Target, a phage-associated protein of the BcepMu gp16 family from Burkholderiales: MVKTRAEVREEFARKGWSISGWAKQNGYSPNMAIAILADNEVNPRLKCLRGDAHNIAVQLGLKEGEISRAVGTRQLAAA

Starting binder, a nanobody (VHH): EVQLVESGGGVVQPGGSLRLSCAASGFTLSTHRVYWYRQAAGIERELIASIKALFNEKYVDSVKGRFTISRDNSENTMYLQMNSLRAEDTGLYYCASKSMRVPPSSPTFDYWGQGTLVTVSS

Predicted structure:
């Protein structure tokens, strides 16, 4: 259902994907994404309750939920 | 324009392999949950594989160990690797996406592909 931070880090490593690169592609702070994945599983410093931290956690599969906005797919109002 | 386009379907012998692709245009696939559905003749369209987060792959039992769903964010494309194909895998295969702005259980899909045909016959 949800994955642990260690499991997510292992997947990035197995695929050769960059955590920083993923964050940039999705419009997130690379430092925030790295900090979330490096955090303690049982007693994390970043609670990921709202904003970008929540969205990152949901997209990485660390928690269930919905992100608060669409990044990269936003449609501007027609003229 | 916004669309999903499947490719890679074809005719293959039992035990063979195919790799389906689903290219997204007009939106960023990595902000969406991704799904593969199939529809065999006389059967309702069924979900066979999904990635509901970046790495959270799920499969129905009939394809576990044989099919692998994946995505390549740099190509804005998702894939279905199908191995050890059987006659019962014959059908029309669709990719679909659902915004992460809705719960995984939401019935609302943003986009569907047109389908690509897979025929497994000797």
């Amino acid at each position: 259902m949800v994955k642990t931070r260690a499991e997510v880090r292992e997947e990035f490593a197995r695929k050769g994907w960059s955590i920083s690169g993923w964050a940039k592609q999705n419009g997130y702070s690379p430092n925030m994404a790295i900090a979330i994945l490096a955090d303690n599983e049982v007693n994390p410093r970043l609670k990921c309750l709202r904003g970008d931290a929540h969205n990152i956690a949901v997209q990485l599969g660390l928690k269930e939920g919905e992100i608060s906005r669409a990044v990269g797919t936003r449609q501007l109002a027609a003229a | 324009e916004v669309q999903l386009v499947e490719s890679g379907g074809g005719v293959v012998q039992p035990g063979g392999s195919l790799r389906l692709s689903c290219a997204a245009s007009g939106f960023t696939l990595s902000t969406h949950r991704v799904y593969w559905y199939r529809q065999a003749a006389g059967i309702e369209r069924e979900l066979i594989a999904s990635i509901k987060a970046l790495f959270n792959e799920k499969y129905v039992d009939s394809v576990k160990g044989r099919f692998t769903i994946s995505r390549d964010n740099s190509e804005n494309t998702m894939y279905l690797q199908m191995n050890s194909l059987r006659a019962e895998d014959t059908g029309l295969y669709y990719c679909a996406s659902k915004s992460m702005r809705v719960p995984p259980s939401s019935p609302t899909f943003d986009y569907w592909g047109q389908g690509t045909l897979v025929t497994v016959s000797s």

The site combined a largely hydrophobic patch, formed by target F12, W17, W22 and L60, with the target loop around G65 to R69. Numbering is sequential along each chain and follows no antibody scheme. All structures and binding changes described here were computed, and none was measured.

In the starting design, the binder's CDR2 covered the patch. L54 lay against those hydrophobic residues and formed a backbone-to-backbone hydrogen bond with target Q59, while F55 spread across target K3, V8, E11, F12, K15 and W17. Binder N56 touched target K3 and hydrogen-bonded to the backbone of M1, and binder E57 sat near the like-charged target E11. In CDR1, S30 hydrogen-bonded to target N26 and Q59, T31 touched target V71, and R33 hydrogen-bonded to the backbone of target G65. CDR3 followed the loop: M100 lay against target Q59 and I67 and paired its backbone with that of I67, R101 met target I67 and R69, and P103 rested on target E66.

With the swap R101K in the binder's CDR3, predicted affinity decreased. Arginine had lain against target I67 and R69, whereas the lysine mutant could not be placed on the target with confidence. Lysine retains the positive charge, so the broad, flat end of arginine may have offered a better packing surface. The starting design was kept.

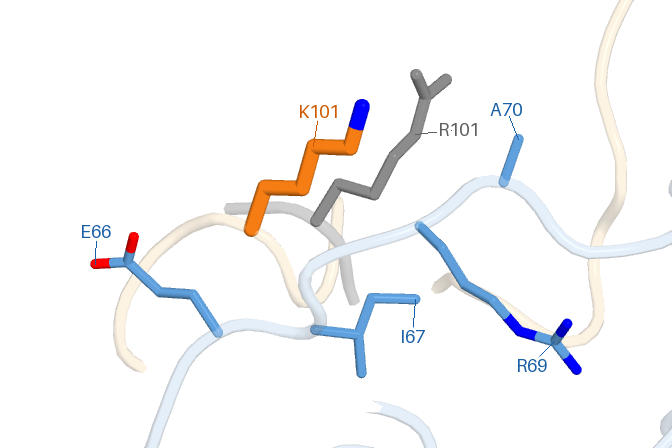
Binder swap R101K, with the old side chain in gray, the new one in orange and target E66, I67, R69 and A70 in blue. The close-ups each come from a single predicted structure, whose polar contacts are dashed; the discussion ignores those that don't recur across predictions.

A mutant combining T31V in CDR1 with R101Y in CDR3 was predicted to bind better. Threonine had touched target V71, and the similarly shaped but nonpolar valine met target I67 instead. Tyrosine preserved the contacts with target I67 and R69 and added S68, although binder N56 lost touch with target K3. Fuller hydrophobic cover of I67 and removal of a positive charge beside R69 were both plausible benefits, but neither swap was tested alone. Both were carried forward.

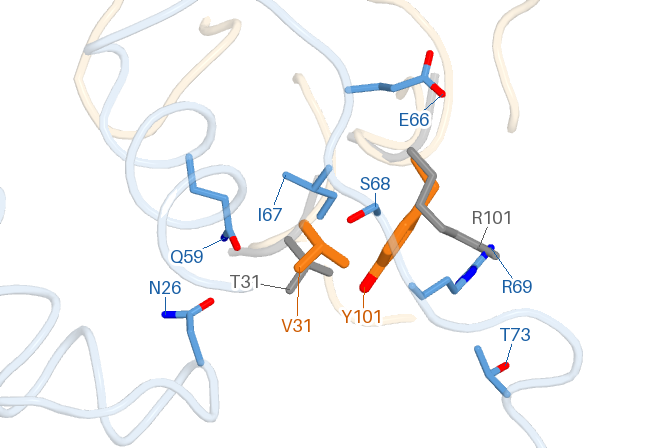
Binder swaps T31V and R101Y, shown with target N26, Q59, E66, I67, S68, R69 and T73.

P104S, in CDR3, left predicted affinity about the same. Proline had rested on target G65, while serine only grazed target E64, and binder N56 regained its contact with target K3. Either the proline contact was worth little or these small changes offset each other. The swap was not retained.

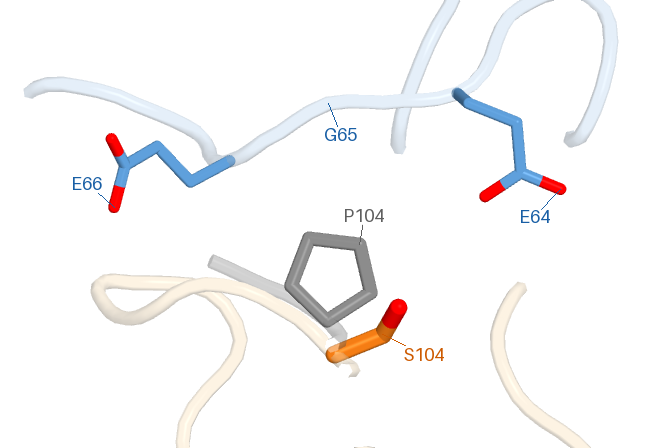
Binder swap P104S beside target E64, G65 and E66.

The CDR2 swap L54Y was expected to hurt binding severely. Leucine had fitted among target F12, W17, W22 and L60, with its backbone bonded to Q59, and no reliable binding arrangement emerged for the mutant. Tyrosine is longer, more rigid and tipped with a hydroxyl, so it probably could not fit the same hydrophobic space. Leucine stayed.

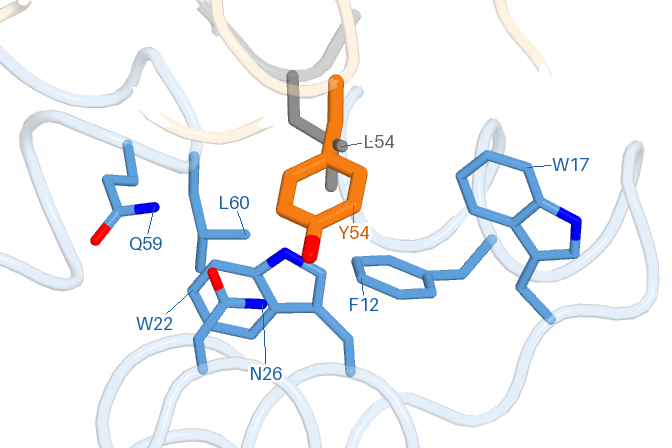
The L54Y mutant laid onto the earlier design's pose, with target F12, W17, W22, N26, Q59 and L60.

S30N, in CDR1, brought a predicted gain. In the best design so far, serine had only brushed target N26 and Q59, whereas asparagine made a hydrogen bond to Q59 that involved the backbone. Binder N56 also returned to target K3. That contact had reappeared with P104S without a net benefit, which made the hydrogen bond the likelier explanation. S30N joined T31V and R101Y.

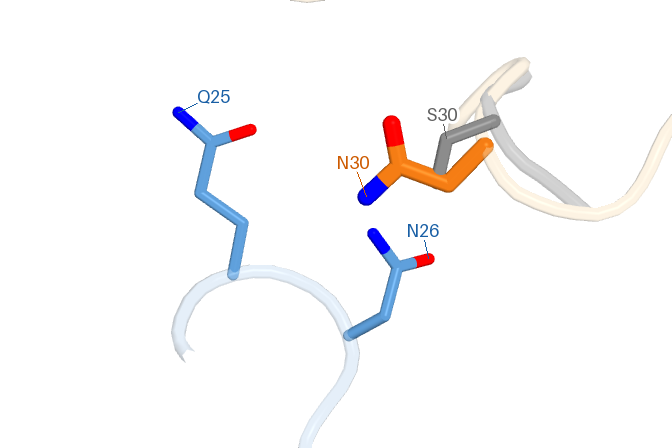
Binder swap S30N near target Q25 and N26.

The swap K52V in CDR2 was predicted to boost binding. Neither lysine nor valine made a persistent contact with the target, so the contacts did not explain the result. A β-branched residue might have steadied the loop that presents binder L54 and F55, but this remained conjecture. The best design so far now carried S30N, T31V, K52V and R101Y.

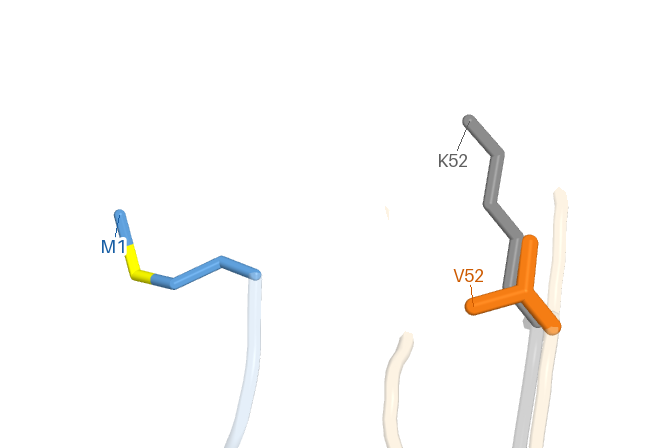
Binder swap K52V, shown with target M1.

Together, the CDR3 swaps Y101L and T108R produced a predicted loss. By this stage, binder Y101 both lay along target I67, S68 and R69 and hydrogen-bonded to R69. Leucine still reached I67 and R69 but gave up S68 and the hydrogen bond. Binder position 108 had no lasting target contact with either side chain. This pointed toward position 101, although an indirect effect of the added arginine could not be excluded. Neither swap was kept.

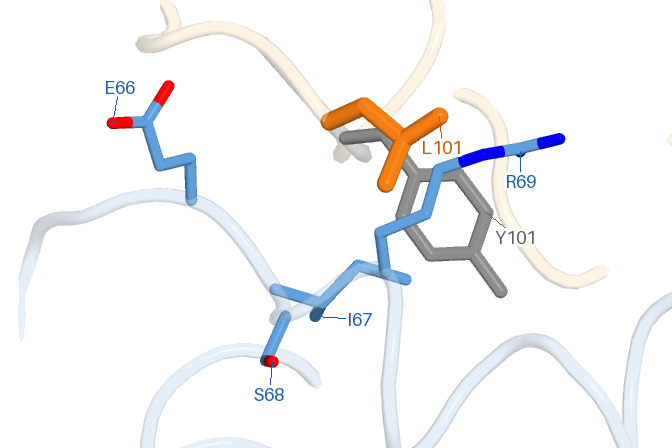
Binder swap Y101L against target E66, I67, S68 and R69.

Predicted affinity decreased with L54I in CDR2. Isoleucine maintained the backbone bond to target Q59 and the contacts with W22 and L60, but it touched target W17 where leucine, in the best design so far, touched F12. Because these side chains are isomers, the result suggested that the patch was sensitive to the position of the branch as well as to hydrophobicity. Leucine was retained.

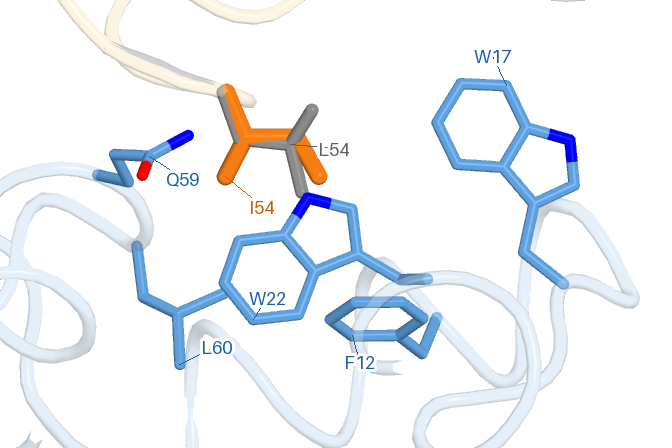
Binder swap L54I among target F12, W17, W22, Q59 and L60.

The CDR1 mutant R33L was predicted to bind far worse. Arginine had hydrogen-bonded to the backbone of target G65, which a leucine side chain cannot do, and the mutant's position on the target was uncertain. A long hydrogen-bond donor may have been needed to hold this part of the target loop. The swap was discarded.

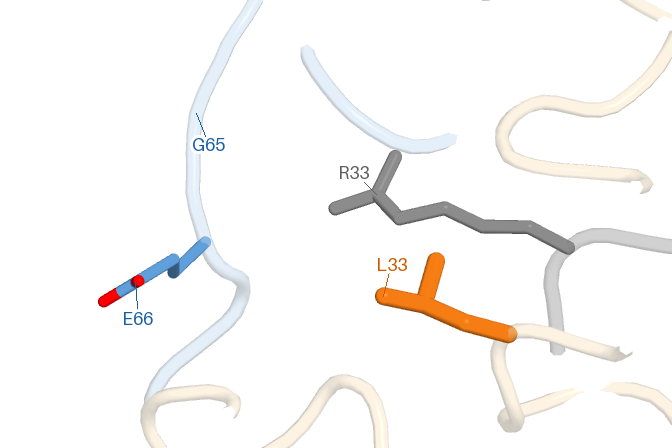
Binder swap R33L next to target G65 and E66.

Y101R, which restored the original CDR3 residue, was predicted to diminish binding. Arginine lay against target I67, R69 and A70, but lacked tyrosine's contact with S68 and its hydrogen bond to R69. It also put a positive charge beside target R69, which was presumably unfavorable. This reversal showed that the predictions preferred tyrosine with the other swaps held constant, while leaving the contribution of T31V unresolved. Tyrosine stayed.

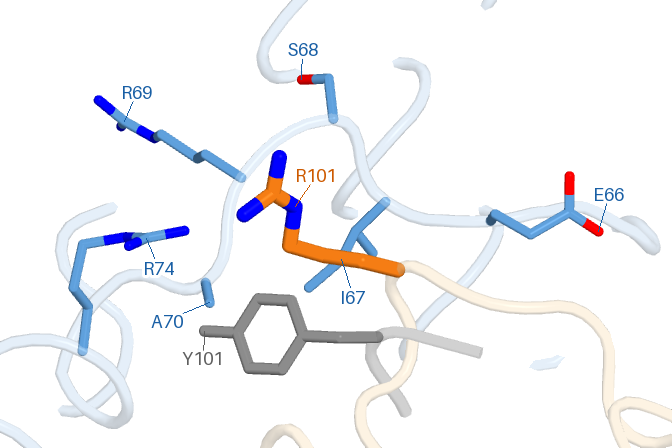
Binder swap Y101R, shown with target E66, I67, S68, R69, A70 and R74.

At the same position, Y101W gave a large predicted loss. Tryptophan covered target I67, S68 and R69 as tyrosine had, but the hydrogen bond to R69 disappeared. So did a bond that binder N56 had by then formed with the backbone of target G61. An aromatic ring was evidently not sufficient, and the bulkier indole may have shifted the binder, though the contacts did not fully account for the size of the loss. The best design so far was unchanged.

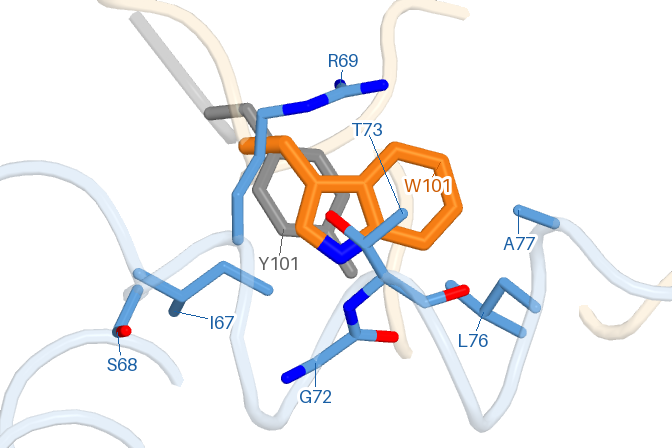
Binder swap Y101W with target I67, S68, R69, G72, T73, L76 and A77.

With L54T in CDR2, predicted affinity decreased sharply. Leucine had rested against target F12, W22 and L60, while the threonine mutant yielded no dependable model of the complex. Being shorter and polar, threonine would probably leave the patch poorly filled and bring a hydroxyl into nonpolar surroundings. Taken with tyrosine and isoleucine, it suggested a need for leucine's particular size and shape. The swap was dropped.

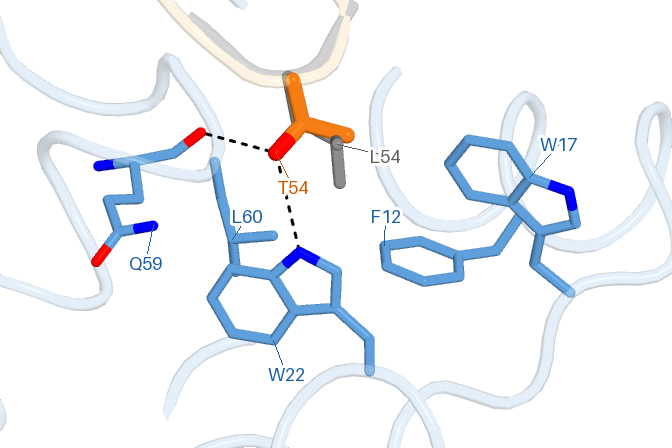
Binder swap L54T among target F12, W17, W22, Q59 and L60.

The CDR3 swap M100F was expected to hurt binding. Phenylalanine preserved the backbone pairing with target I67 and the packing against Q59 and I67, but missed target V58, which methionine reached in the best design so far. The bond from binder N56 to target G61 was also absent. A flexible, unbranched side chain may have followed this surface more closely than a rigid ring could. Methionine was kept.

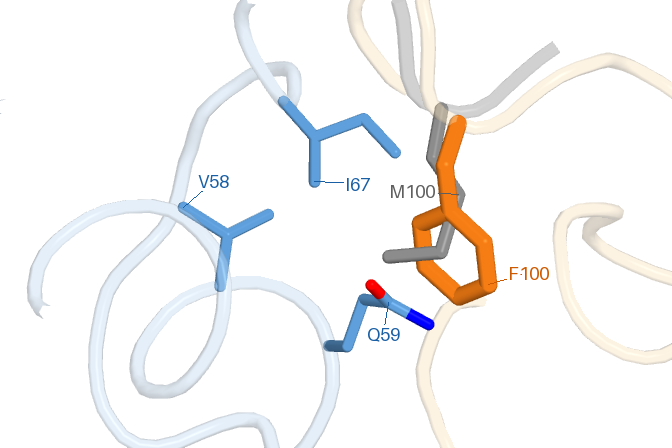
Binder swap M100F beside target V58, Q59 and I67.

A mutant carrying R33T in CDR1 and Y101E in CDR3 was predicted to bind much worse. It could not be positioned reliably, so its contacts were unknown. Threonine was probably too short to replace arginine's bond to target G65, and glutamate, although opposite in charge to target R69, lacked the ring that had covered I67, S68 and R69. Each position had already proved sensitive alone, and the loss could not be divided between them. Neither swap was adopted.

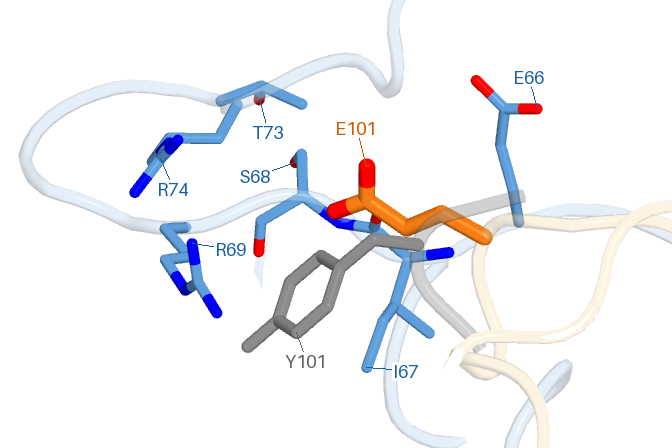
Binder swap Y101E, with the mutant laid onto the earlier design's pose, near target E66, I67, S68, R69, T73 and R74.

D110S, in CDR3, was expected neither to help nor to hurt appreciably. Neither aspartate nor serine stayed in contact with the target, consistent with this negative charge mattering little to the interface. Aspartate remained.

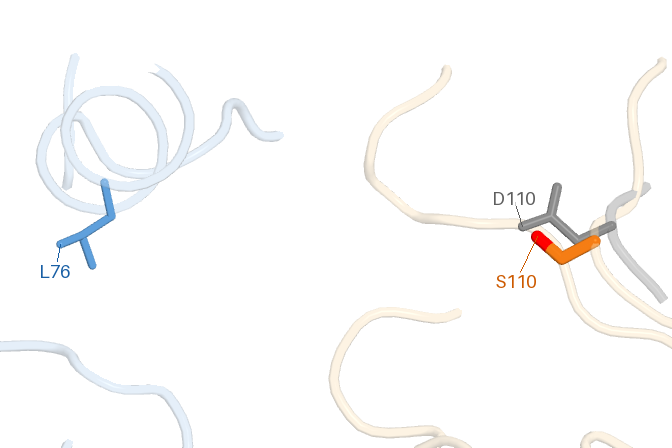
Binder swap D110S, shown with target L76.

The pairing of A53S in CDR2 with P107E in CDR3 was predicted to diminish binding greatly. Alanine had lightly touched target V58, Q59, L60 and G61, and serine skimmed the same stretch except for L60. Nearby, binder N56 lost both its contact with target K3 and its bond to target G61. Binder position 107 made no stable contact before or after. A hydroxyl in close quarters may have displaced CDR2, or replacing proline may have loosened CDR3, and this mutant could not distinguish the two. Both swaps were set aside.

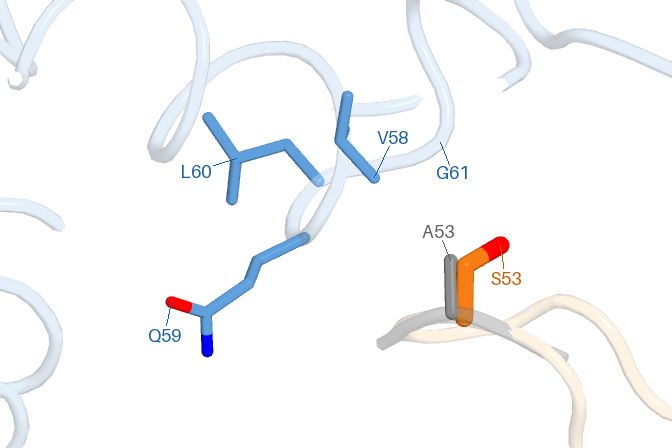
Binder swap A53S alongside target V58, Q59, L60 and G61.

The CDR3 mutant P104L was predicted to bind about as well as the best design so far. Proline had only a glancing contact with target G65, and leucine had no consistent contact at all. The bond between binder N56 and target G61 vanished here too, which suggested that its absence alone did not explain the earlier losses. Proline was retained.

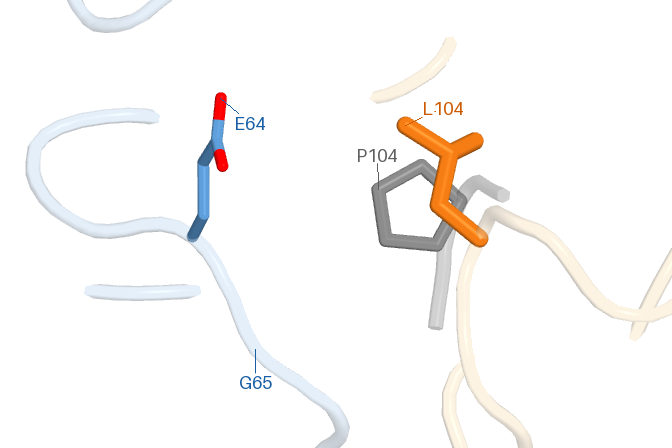
Binder swap P104L near target E64 and G65.

The best design overall carried S30N, T31V, K52V and R101Y. It was predicted to bind far better than the starting nanobody, and its interface was modelled with moderate confidence.

Final binder: EVQLVESGGGVVQPGGSLRLSCAASGFTLNVHRVYWYRQAAGIERELIASIVALFNEKYVDSVKGRFTISRDNSENTMYLQMNSLRAEDTGLYYCASKSMYVPPSSPTFDYWGQGTLVTVSS

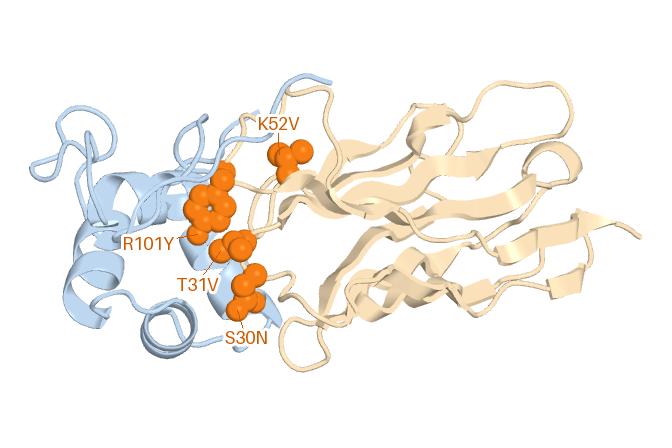
The whole final complex, with the target in pale blue, the binder in pale orange and the side chains that differ from the start as orange spheres.

Against this target, the predictions favored a binder that fitted the hydrophobic patch closely while also holding the loop. At the patch, binder position 54 called for leucine against target F12, W22 and L60, with its backbone bonded to Q59. The neighboring aromatic F55 made broad contact, although it was never varied. At the loop, the favored binder residues were arginine at 33 to reach the backbone of target G65, flexible methionine at 100 against target V58, Q59 and I67, and tyrosine at 101 to combine ring packing with a hydrogen bond to target R69.

The predictions also favored binder N30 and V52, though neither had a firm contact in the final model. Binder V31 touched target I67 but was never assessed alone, and binder positions 104 and 110 tolerated the swaps tried without benefit. The changes to avoid, as modelled, were bulkier, β-branched or polar residues at 54, loss of arginine at 33, phenylalanine at 100, charged, aliphatic or oversized replacements for tyrosine at 101, and the combination of A53S with P107E.